Engineer: The target is the bacterial flagellar secretion chaperone FliS: MKDGYTAYQTANIDTADQGKLILIAYDVAIKHCRLALEIFADRTKAEERTKHLFKVQDAVAELMGALRLDVGDIAKNLYRLYEYMNWRLVNAGIKQKPEHVQEVLGYLTDLRGAWKDAVESIKAQKKVSMDNGQPASIAVSG
The starting minibinder, 79 residues long, is: MSQRRLRLVLMPLFALAPQDGTEIDPDFERELLRRLDDGDPPEDIVEFAVERFERGGSFMRLPAAALREIWDRDEAAAQ

Backbone model:
């Protein structure tokens, strides 16, 4: 039996707030991919580029940490994608390949859109459930 | 909606599914992934997933409704 403390910690942030935190992490990662790309060819800014790439990796690590360890096979594909992205970012820094950063930016952009759609749709479906059970101005017949 | 977009949407939906001791049927996940890997038409995969969610009990109803709504929005946007 899960005790109330463990359940409280795991569910301390409701799904809508968890979704907002996930989207913020995506936005941070996307921002720093774009900043790294803007300065990638400028040899006088190699240290700044490296700091941006580390910020992307940090944000992806936060996304990995936000996933529950007991998710099923479909959600575990997110772990595989996040691991791949971080490996690509390391190679982009070592081999000085902006196309690796562009690839990661593409994944982040597409995944952010999918996360936004999923979070918004689940939130909307929860609202429909609540409204059908407790309408504000019209009694539910039945 | 393309196969690629469907894969992208399913991952967050399954990550957001009920967490408190709820188990997602591994046979359902395996079959869903098989259909995706085989390149089945996305419409057929969505219908399979929605029908299986609805028969699978209340814990999967939110992801099922969410998947249907996202699919319907994508179809309307393609008009």
């Amino acid at each position: 039996m899960k005790d109330g403390y463990t359940a409280y910690q795991t569910a301390n942030i409701d799904t809508a707030d968890q979704g907002k935190l996930i989207l913020i992490a995506y936005d941070v990662a996307i921002k720093h991919c774009r900043l790294a790309l803007e300065i990638f060819a400028d040899r006088t800014k190699a240290e700044e580029r490296t700091k941006h790439l580390f910020k992307v990796q940090d944000a992806v690590a936060e996304l990995m940490g936000a996933l529950r360890l007991d998710v099923g096979d479909i959600a575990k594909n997110l772990y595989r994608l996040y691991e791949y992205m971080n490996w690509r970012l390391v190679n982009a820094g070592i081999k000085q390949k902006p196309e690796h950063v562009q690839e990661v930016l593409g994944y982040l952009t597409d995944l952010r859109g999918a996360w936004k759609d999923a979070v918004e749709s689940i939130k909307a479906q929860k609202k429909v459930s609540m409204d059908n059970g407790q309408p504000a101005s019209i009694a539910v017949s039945g | 909606m393309s196969q690629r977009r469907l894969r992208l949407v399913l991952m967050p939906l399954f990550a957001l599914a009920p967490q408190d001791g709820t188990e997602i049927d591994p046979d359902f996940e395996r079959e869903l992934l098989r259909r995706l890997d085989d390149g089945d038409p996305p419409e057929d995969i969505v219908e399979f997933a929605v029908e299986r969610f609805e028969r699978g009990g209340s814990f999967m109803r939110l992801p099922a409704a969410a998947l249907r709504e996202i699919w319907d929005r994508d179809e309307a946007a393609a008009q």
How does it sit?

Analyst: Every complex here is a model, and every binding outcome is a prediction from it rather than a measurement. The binder's first helix lays L8, V9, M11, P12, L13, F14, A15 and L16 against a largely hydrophobic target surface that includes I74, L78, L111, A114, W115, A118 and I122. Binder R4 forms a salt bridge with target D110, and binder R5 and R73 do so with target D117. The second helix covers target D73 and I74, and the fourth runs along target S121, Q125 and K126. This design is our first reference.

Engineer: What happens with T22S+A65G? Binder T22 is a loop residue with no lasting target contact, and A65, in the fourth helix, touches target Q125.

Analyst: Predicted binding is much weaker, and the model cannot place the binder reliably. Glycine removes a contacting methyl group and tends to loosen helices, which may be the cost, though the loop change could contribute.

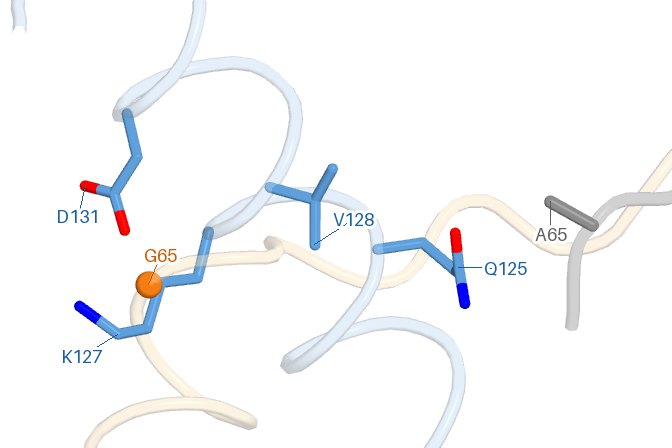
A65G overlaid on the reference pose near target Q125 and K127, with the old side chain gray, the new one orange and target residues blue. Each close-up shows one of several predicted models, with close polar atoms joined by dashes; the text follows the consensus of the predictions, so the two can differ.

Engineer: And V9M+L10A? In the binder's first helix, V9 rests on target A114 and L10 just grazes target I74.

Analyst: It scores far below the reference, with no dependable pose. Methionine may fit poorly where compact valine sits, or trimming L10 may weaken the binder's own packing.

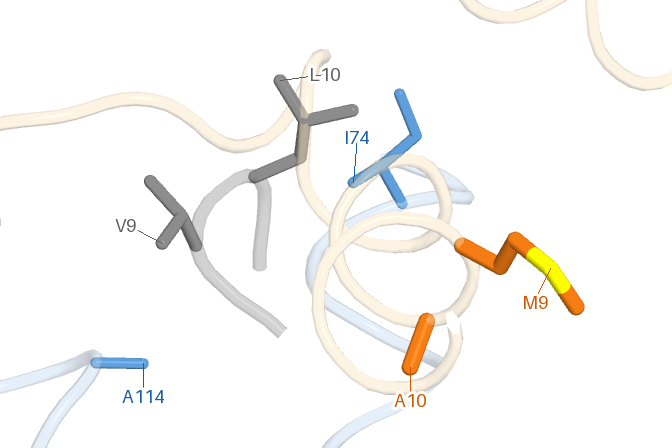
V9M+L10A overlaid on the reference pose, with target I74 and A114.

Engineer: R4I+V9T changes the binder arginine paired with target D110, plus the valine on target A114.

Analyst: The pair is predicted to be very damaging, and the placement becomes uncertain. Isoleucine cannot form the salt bridge, while threonine puts a hydroxyl into a nonpolar contact. Either could be responsible.

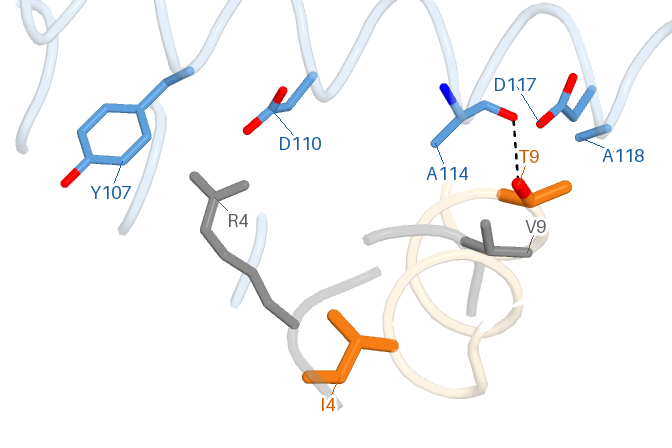
R4I+V9T with target Y107, D110 and A114.

Engineer: What about A15F+L62H? Binder A15 touches target W115, and L62, in the fourth helix, lies along target Q125 and K126.

Analyst: It underperforms badly in silico and finds no convincing pose. A phenyl ring may crowd the space beside the tryptophan, and histidine may match the carbon stems of glutamine and lysine less well than leucine does.

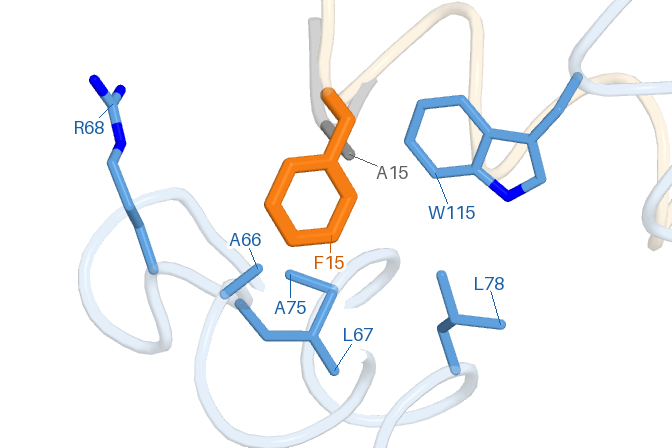
A15F among target L67, L78 and W115.

Engineer: Next is L16Q+Q19A. Binder L16 nestles among target T15, W115, A118, V119 and I122, and Q19, in the following loop, touches target R68.

Analyst: Predicted binding is far weaker, without a trustworthy pose. I suspect the cost of placing a polar amide in mostly hydrophobic surroundings, although shortening the loop residue may also matter.

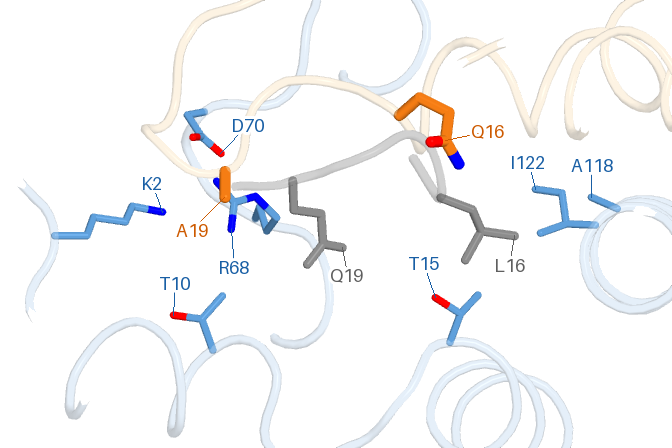
L16Q+Q19A overlaid on the reference pose, with target T15, R68 and I122.

Engineer: L16Y+A66V changes that leucine again. Binder A66, in the fourth helix, touches target S121 and I122 and hydrogen-bonds to the serine through its backbone.

Analyst: This scores far below the reference, and the binder shifts. Y16 reaches target I22, A66, L67, L78 and W115, hydrogen-bonding to target Y82 and the backbone of target L63. V66 meets target A118 and S121. Along the first helix, the binder gains contacts with target L111 and A75, but P12, L13 and A15 lose their respective target partners A114, I122 and W115. The larger residues may push the binder out of register, so new contacts need not mean a better fit.

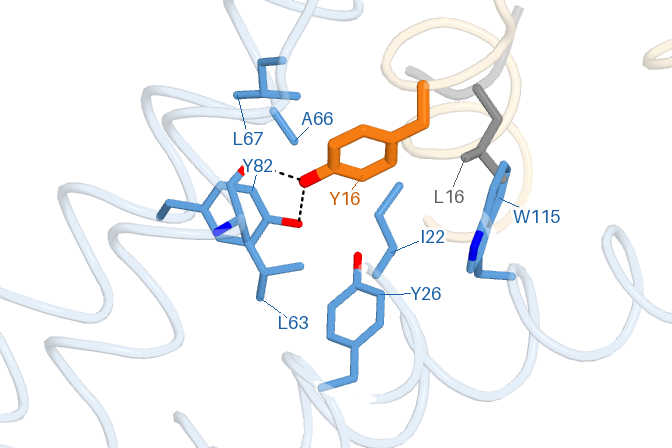
L16Y with the old binder overlaid on the new pose, among target I22, L63, Y82 and W115.

Engineer: How does V9A+L16A fare? It shortens the binder residues against target A114 and the patch around target W115.

Analyst: It underperforms by a wide margin in silico, with no reliable placement. Both changes remove hydrophobic bulk and probably leave gaps. Glutamine, tyrosine and alanine at binder position 16 all appear in losing pairs, which suggests that leucine's size and character both suit it.

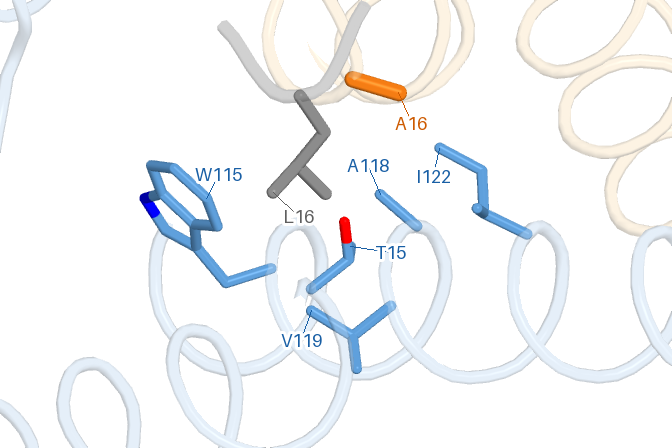
L16A overlaid on the reference pose, with target T15, W115, A118, V119 and I122.

Engineer: L62Y+I70L is in the binder's fourth helix, where L62 meets target Q125 and K126, and I70 meets target D117 and S121.

Analyst: Predicted binding is much weaker, and the pose is unresolved. Tyrosine adds a bulky ring and leucine moves a branch point, so either may spoil how this helix lies.

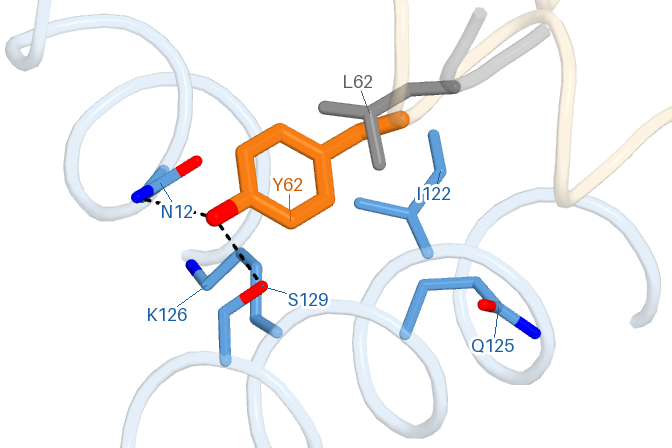
L62Y beside target I122, Q125 and K126.

Engineer: And P12Y+E29W? Binder P12 touches target A114 and W115. E29, in the second helix, touches target G72, D73 and I74 and hydrogen-bonds to the backbone of the last two, with its charge close to that of D73.

Analyst: These changes are predicted to be severely damaging, leaving no credible pose. Both put large aromatics where the binder approaches the target closely, so crowding is plausible.

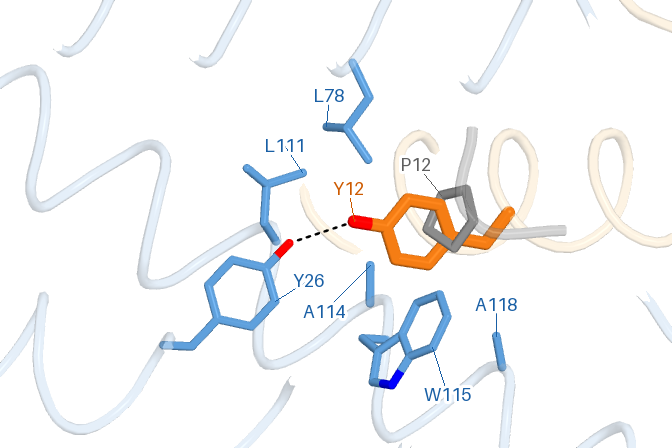
P12Y among target L111, A114 and W115.

Engineer: P12A+Q19M changes the same binder proline, on target A114 and W115, and the loop glutamine beside target R68.

Analyst: It outperforms the reference in silico and replaces it. A12 keeps target W115 but loses A114, and M19 touches target Q18. Binder R4 gains target Y107, binder P18 gains target V71, and binder D20 hydrogen-bonds to target T15. Alanine stays small while restoring a backbone NH that proline lacks, which may steady the helix. Methionine may help the loop settle, and the credit cannot be divided.

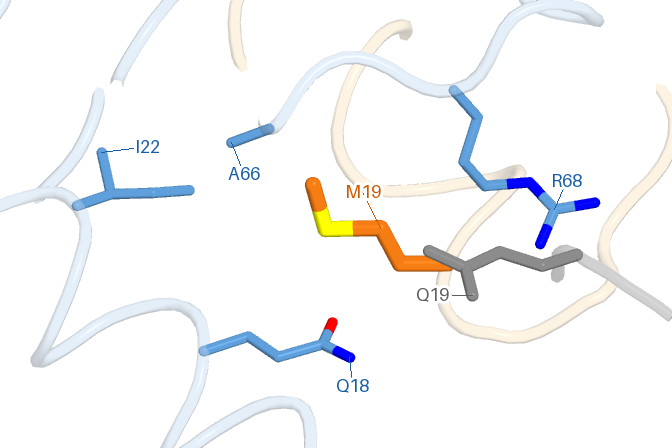
Q19M with the old binder overlaid on the new pose, near target Q18 and R68.

Engineer: With those carried forward, what does L8A+A66I do? Binder L8 touches target D110 and L111, and binder A66 faces target S121 and I122.

Analyst: It scores far below the new reference, and the model settles on no pose. Alanine gives up hydrophobic contact at position 8, while isoleucine, like valine earlier, may be too bulky at 66.

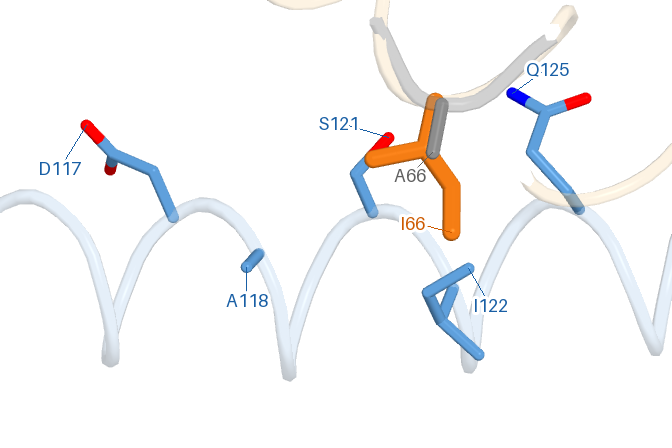
A66I overlaid on the reference pose, with target A118, S121 and I122.

Engineer: What about L10Q+L62A? Binder L10 only brushes target I74, while L62 lies against target Q125 and K126.

Analyst: Predicted binding is far weaker, with the placement in doubt. Alanine probably cannot span the distance that leucine covers at 62, and glutamine at 10 may disturb the binder's own packing.

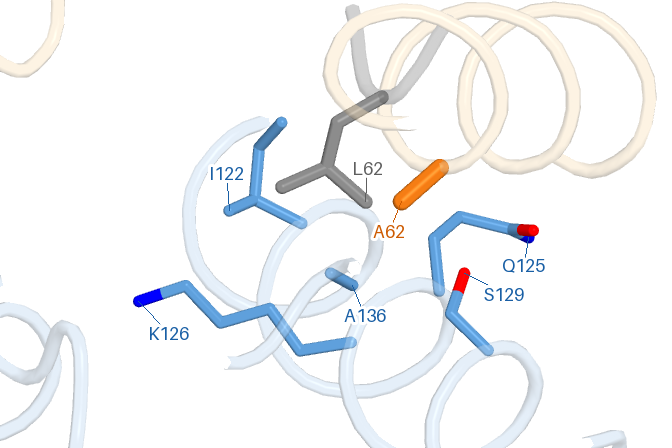
L62A overlaid on the reference pose, with target I122, Q125 and K126.

Engineer: L10F+F59N changes that leucine at the edge of target I74, along with binder F59, a fourth-helix residue with no persistent target contact.

Analyst: It underperforms heavily in silico, although it keeps a pose. F10 still only skims target I74, and N59 makes no lasting contact. Binder R4 even gains a hydrogen bond to the backbone of target G106, and binder A12 picks up target A114. The contacts do not explain the loss, so the cause may lie within the binder's fold.

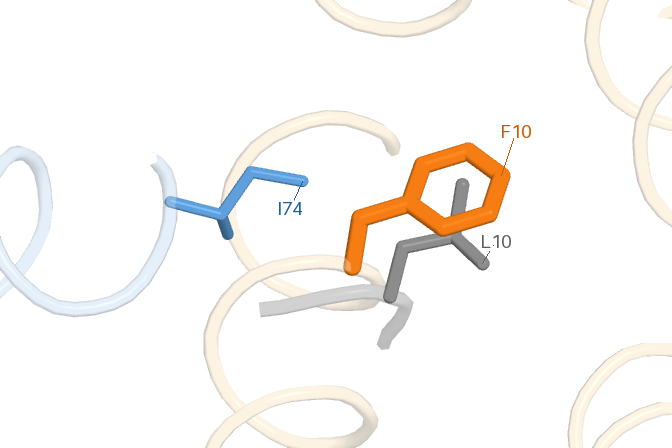
L10F beside target I74.

Engineer: And A12F+L13M? Binder A12 touches target W115, and L13 touches target A118 and I122.

Analyst: The combination is predicted to be highly damaging, with no dependable pose. Phenylalanine echoes the earlier tyrosine at 12, suggesting too little room for a ring, though methionine may also fit worse than leucine.

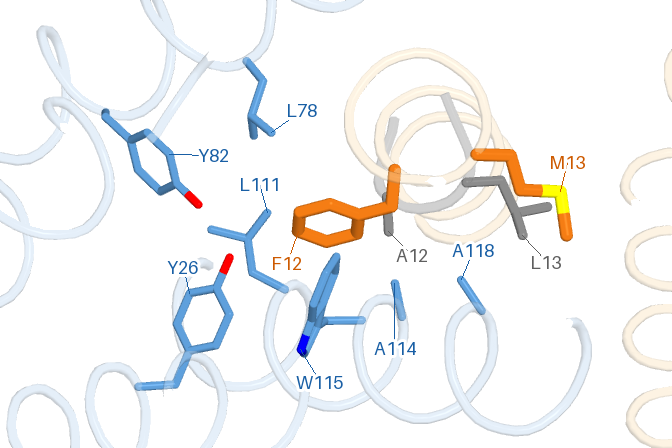
A12F+L13M among target L111, A114, W115 and A118.

Engineer: Next is L10E+R30H. Binder L10 has its faint contact with target I74, and R30, in the second helix, has no regular target partner.

Analyst: It scores far below the reference and cannot be placed with confidence. The old contacts offer little explanation. Small, polar, aromatic and acidic replacements for L10 all occur in losing pairs, so this leucine may support the binder's structure.

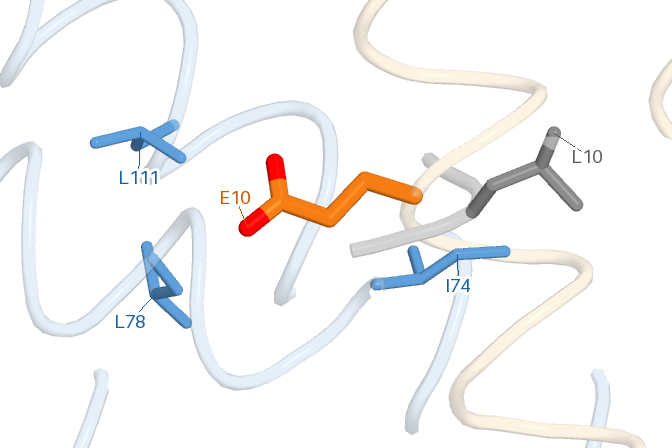
L10E overlaid on the reference pose, with target I74, L78 and L111.

Engineer: What does L8K+F59K do? Binder L8 lies on target D110 and L111, while F59 has no sustained target contact.

Analyst: Predicted binding is much weaker, and no reliable pose emerges. Lysine might seem a partner for target D110, but it also brings charge next to target L111. Losing the hydrophobic ring at 59 could hurt too.

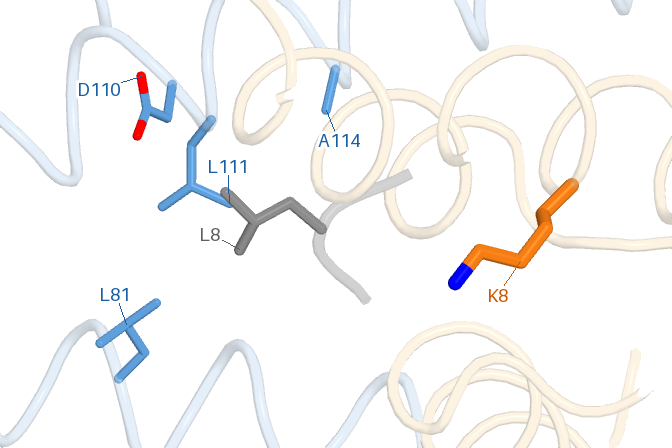
L8K overlaid on the reference pose, with target L81, D110 and L111.

Engineer: And Q3P+L8F? Binder Q3, at the start of the first helix, makes no lasting target contact, and L8 again touches target D110 and L111.

Analyst: This is predicted to be advantageous and becomes the reference. F8 keeps both target contacts and extends to target L81 and Y107, while P3 stays clear of the interface. Binder R4 hydrogen-bonds to the backbone of target G106, as it also does in a losing design. The ring probably fills hydrophobic space that leucine, alanine and lysine cannot, though proline may contribute, since helix starts often accommodate it.

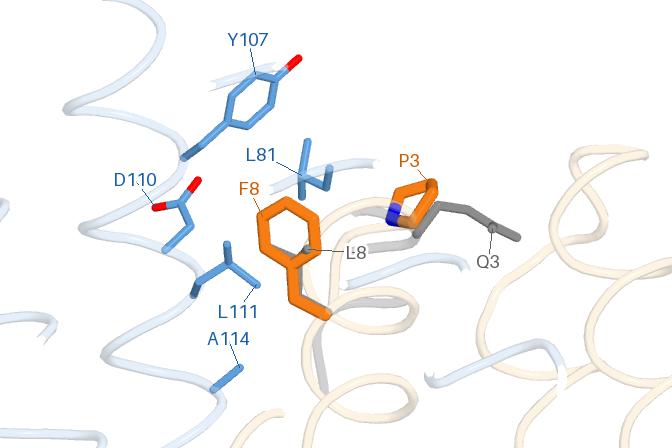
Q3P+L8F with target L81, Y107, D110 and L111.

Engineer: On that background, what about E29G+P63A? Binder E29 hydrogen-bonds to the backbone of target D73 and I74, close to the aspartate's negative charge. P63, in the fourth helix, grazes target I122.

Analyst: It scores above the reference, so both changes stay. G29 only brushes target I74, and A63 still grazes target I122. Binder R30 now forms a salt bridge with target D73, binder R7 hydrogen-bonds to target N77, and binder L33 also reaches N77. Binder A66 loses its backbone bond to target S121. Removing the glutamate may relieve repulsion without adding tryptophan's bulk, and that could outweigh the lost hydrogen bonds. The effect of P63A is not isolated.

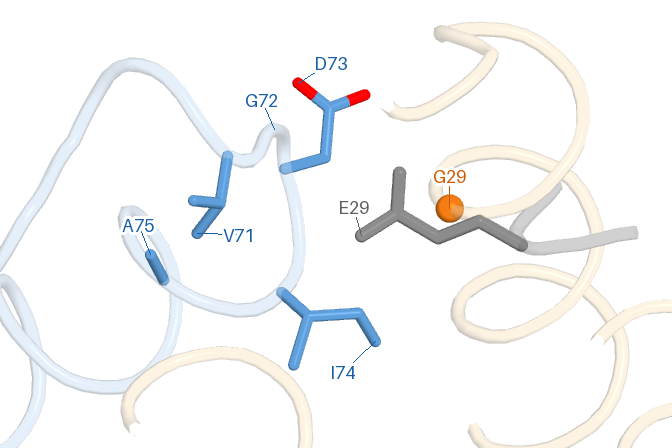
E29G beside target G72, D73 and I74.

Engineer: Which design is best overall?

Analyst: The one carrying Q3P+L8F+P12A+Q19M+E29G+P63A. Its predicted binding is far stronger than the starting design's, and its interface is modelled with confidence. In this model, binder M19 lies against target R68 and binder F59 touches target I122.
Its sequence is: MSPRRLRFVLMALFALAPMDGTEIDPDFGRELLRRLDDGDPPEDIVEFAVERFERGGSFMRLAAAALREIWDRDEAAAQ

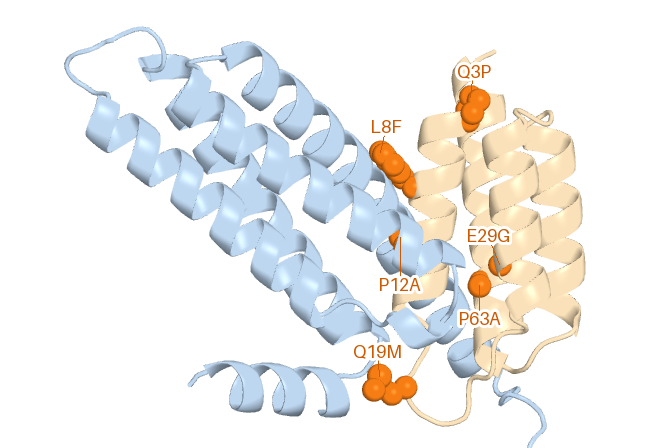
The whole final complex, with the target pale blue, the binder pale orange and side chains that differ from the start as orange spheres.

Engineer: So what does this target want from a binder?

Analyst: The changes come in pairs, so single-position preferences are inferences. The predictions favor a closely fitted hydrophobic first helix: phenylalanine at 8 against target L81, Y107 and L111, valine at 9, small alanines at 12 and 15 against target W115, and leucines at 13 and 16 around target A118. In the fourth helix, they favor keeping L62, A65, A66 and I70 along the target stretch from D117 to K126.

Around that core, they favor binder arginines facing target D110, D117 and D73, with a tiny, uncharged residue at binder position 29. They disfavor rings at binder positions 12, 15, 16 and 29, branched bulk at 66, and polar or shortened side chains at 8, 9 and 16. They also favor leaving binder L10 and F59 alone, since a residue with little target contact may still hold the binder in shape.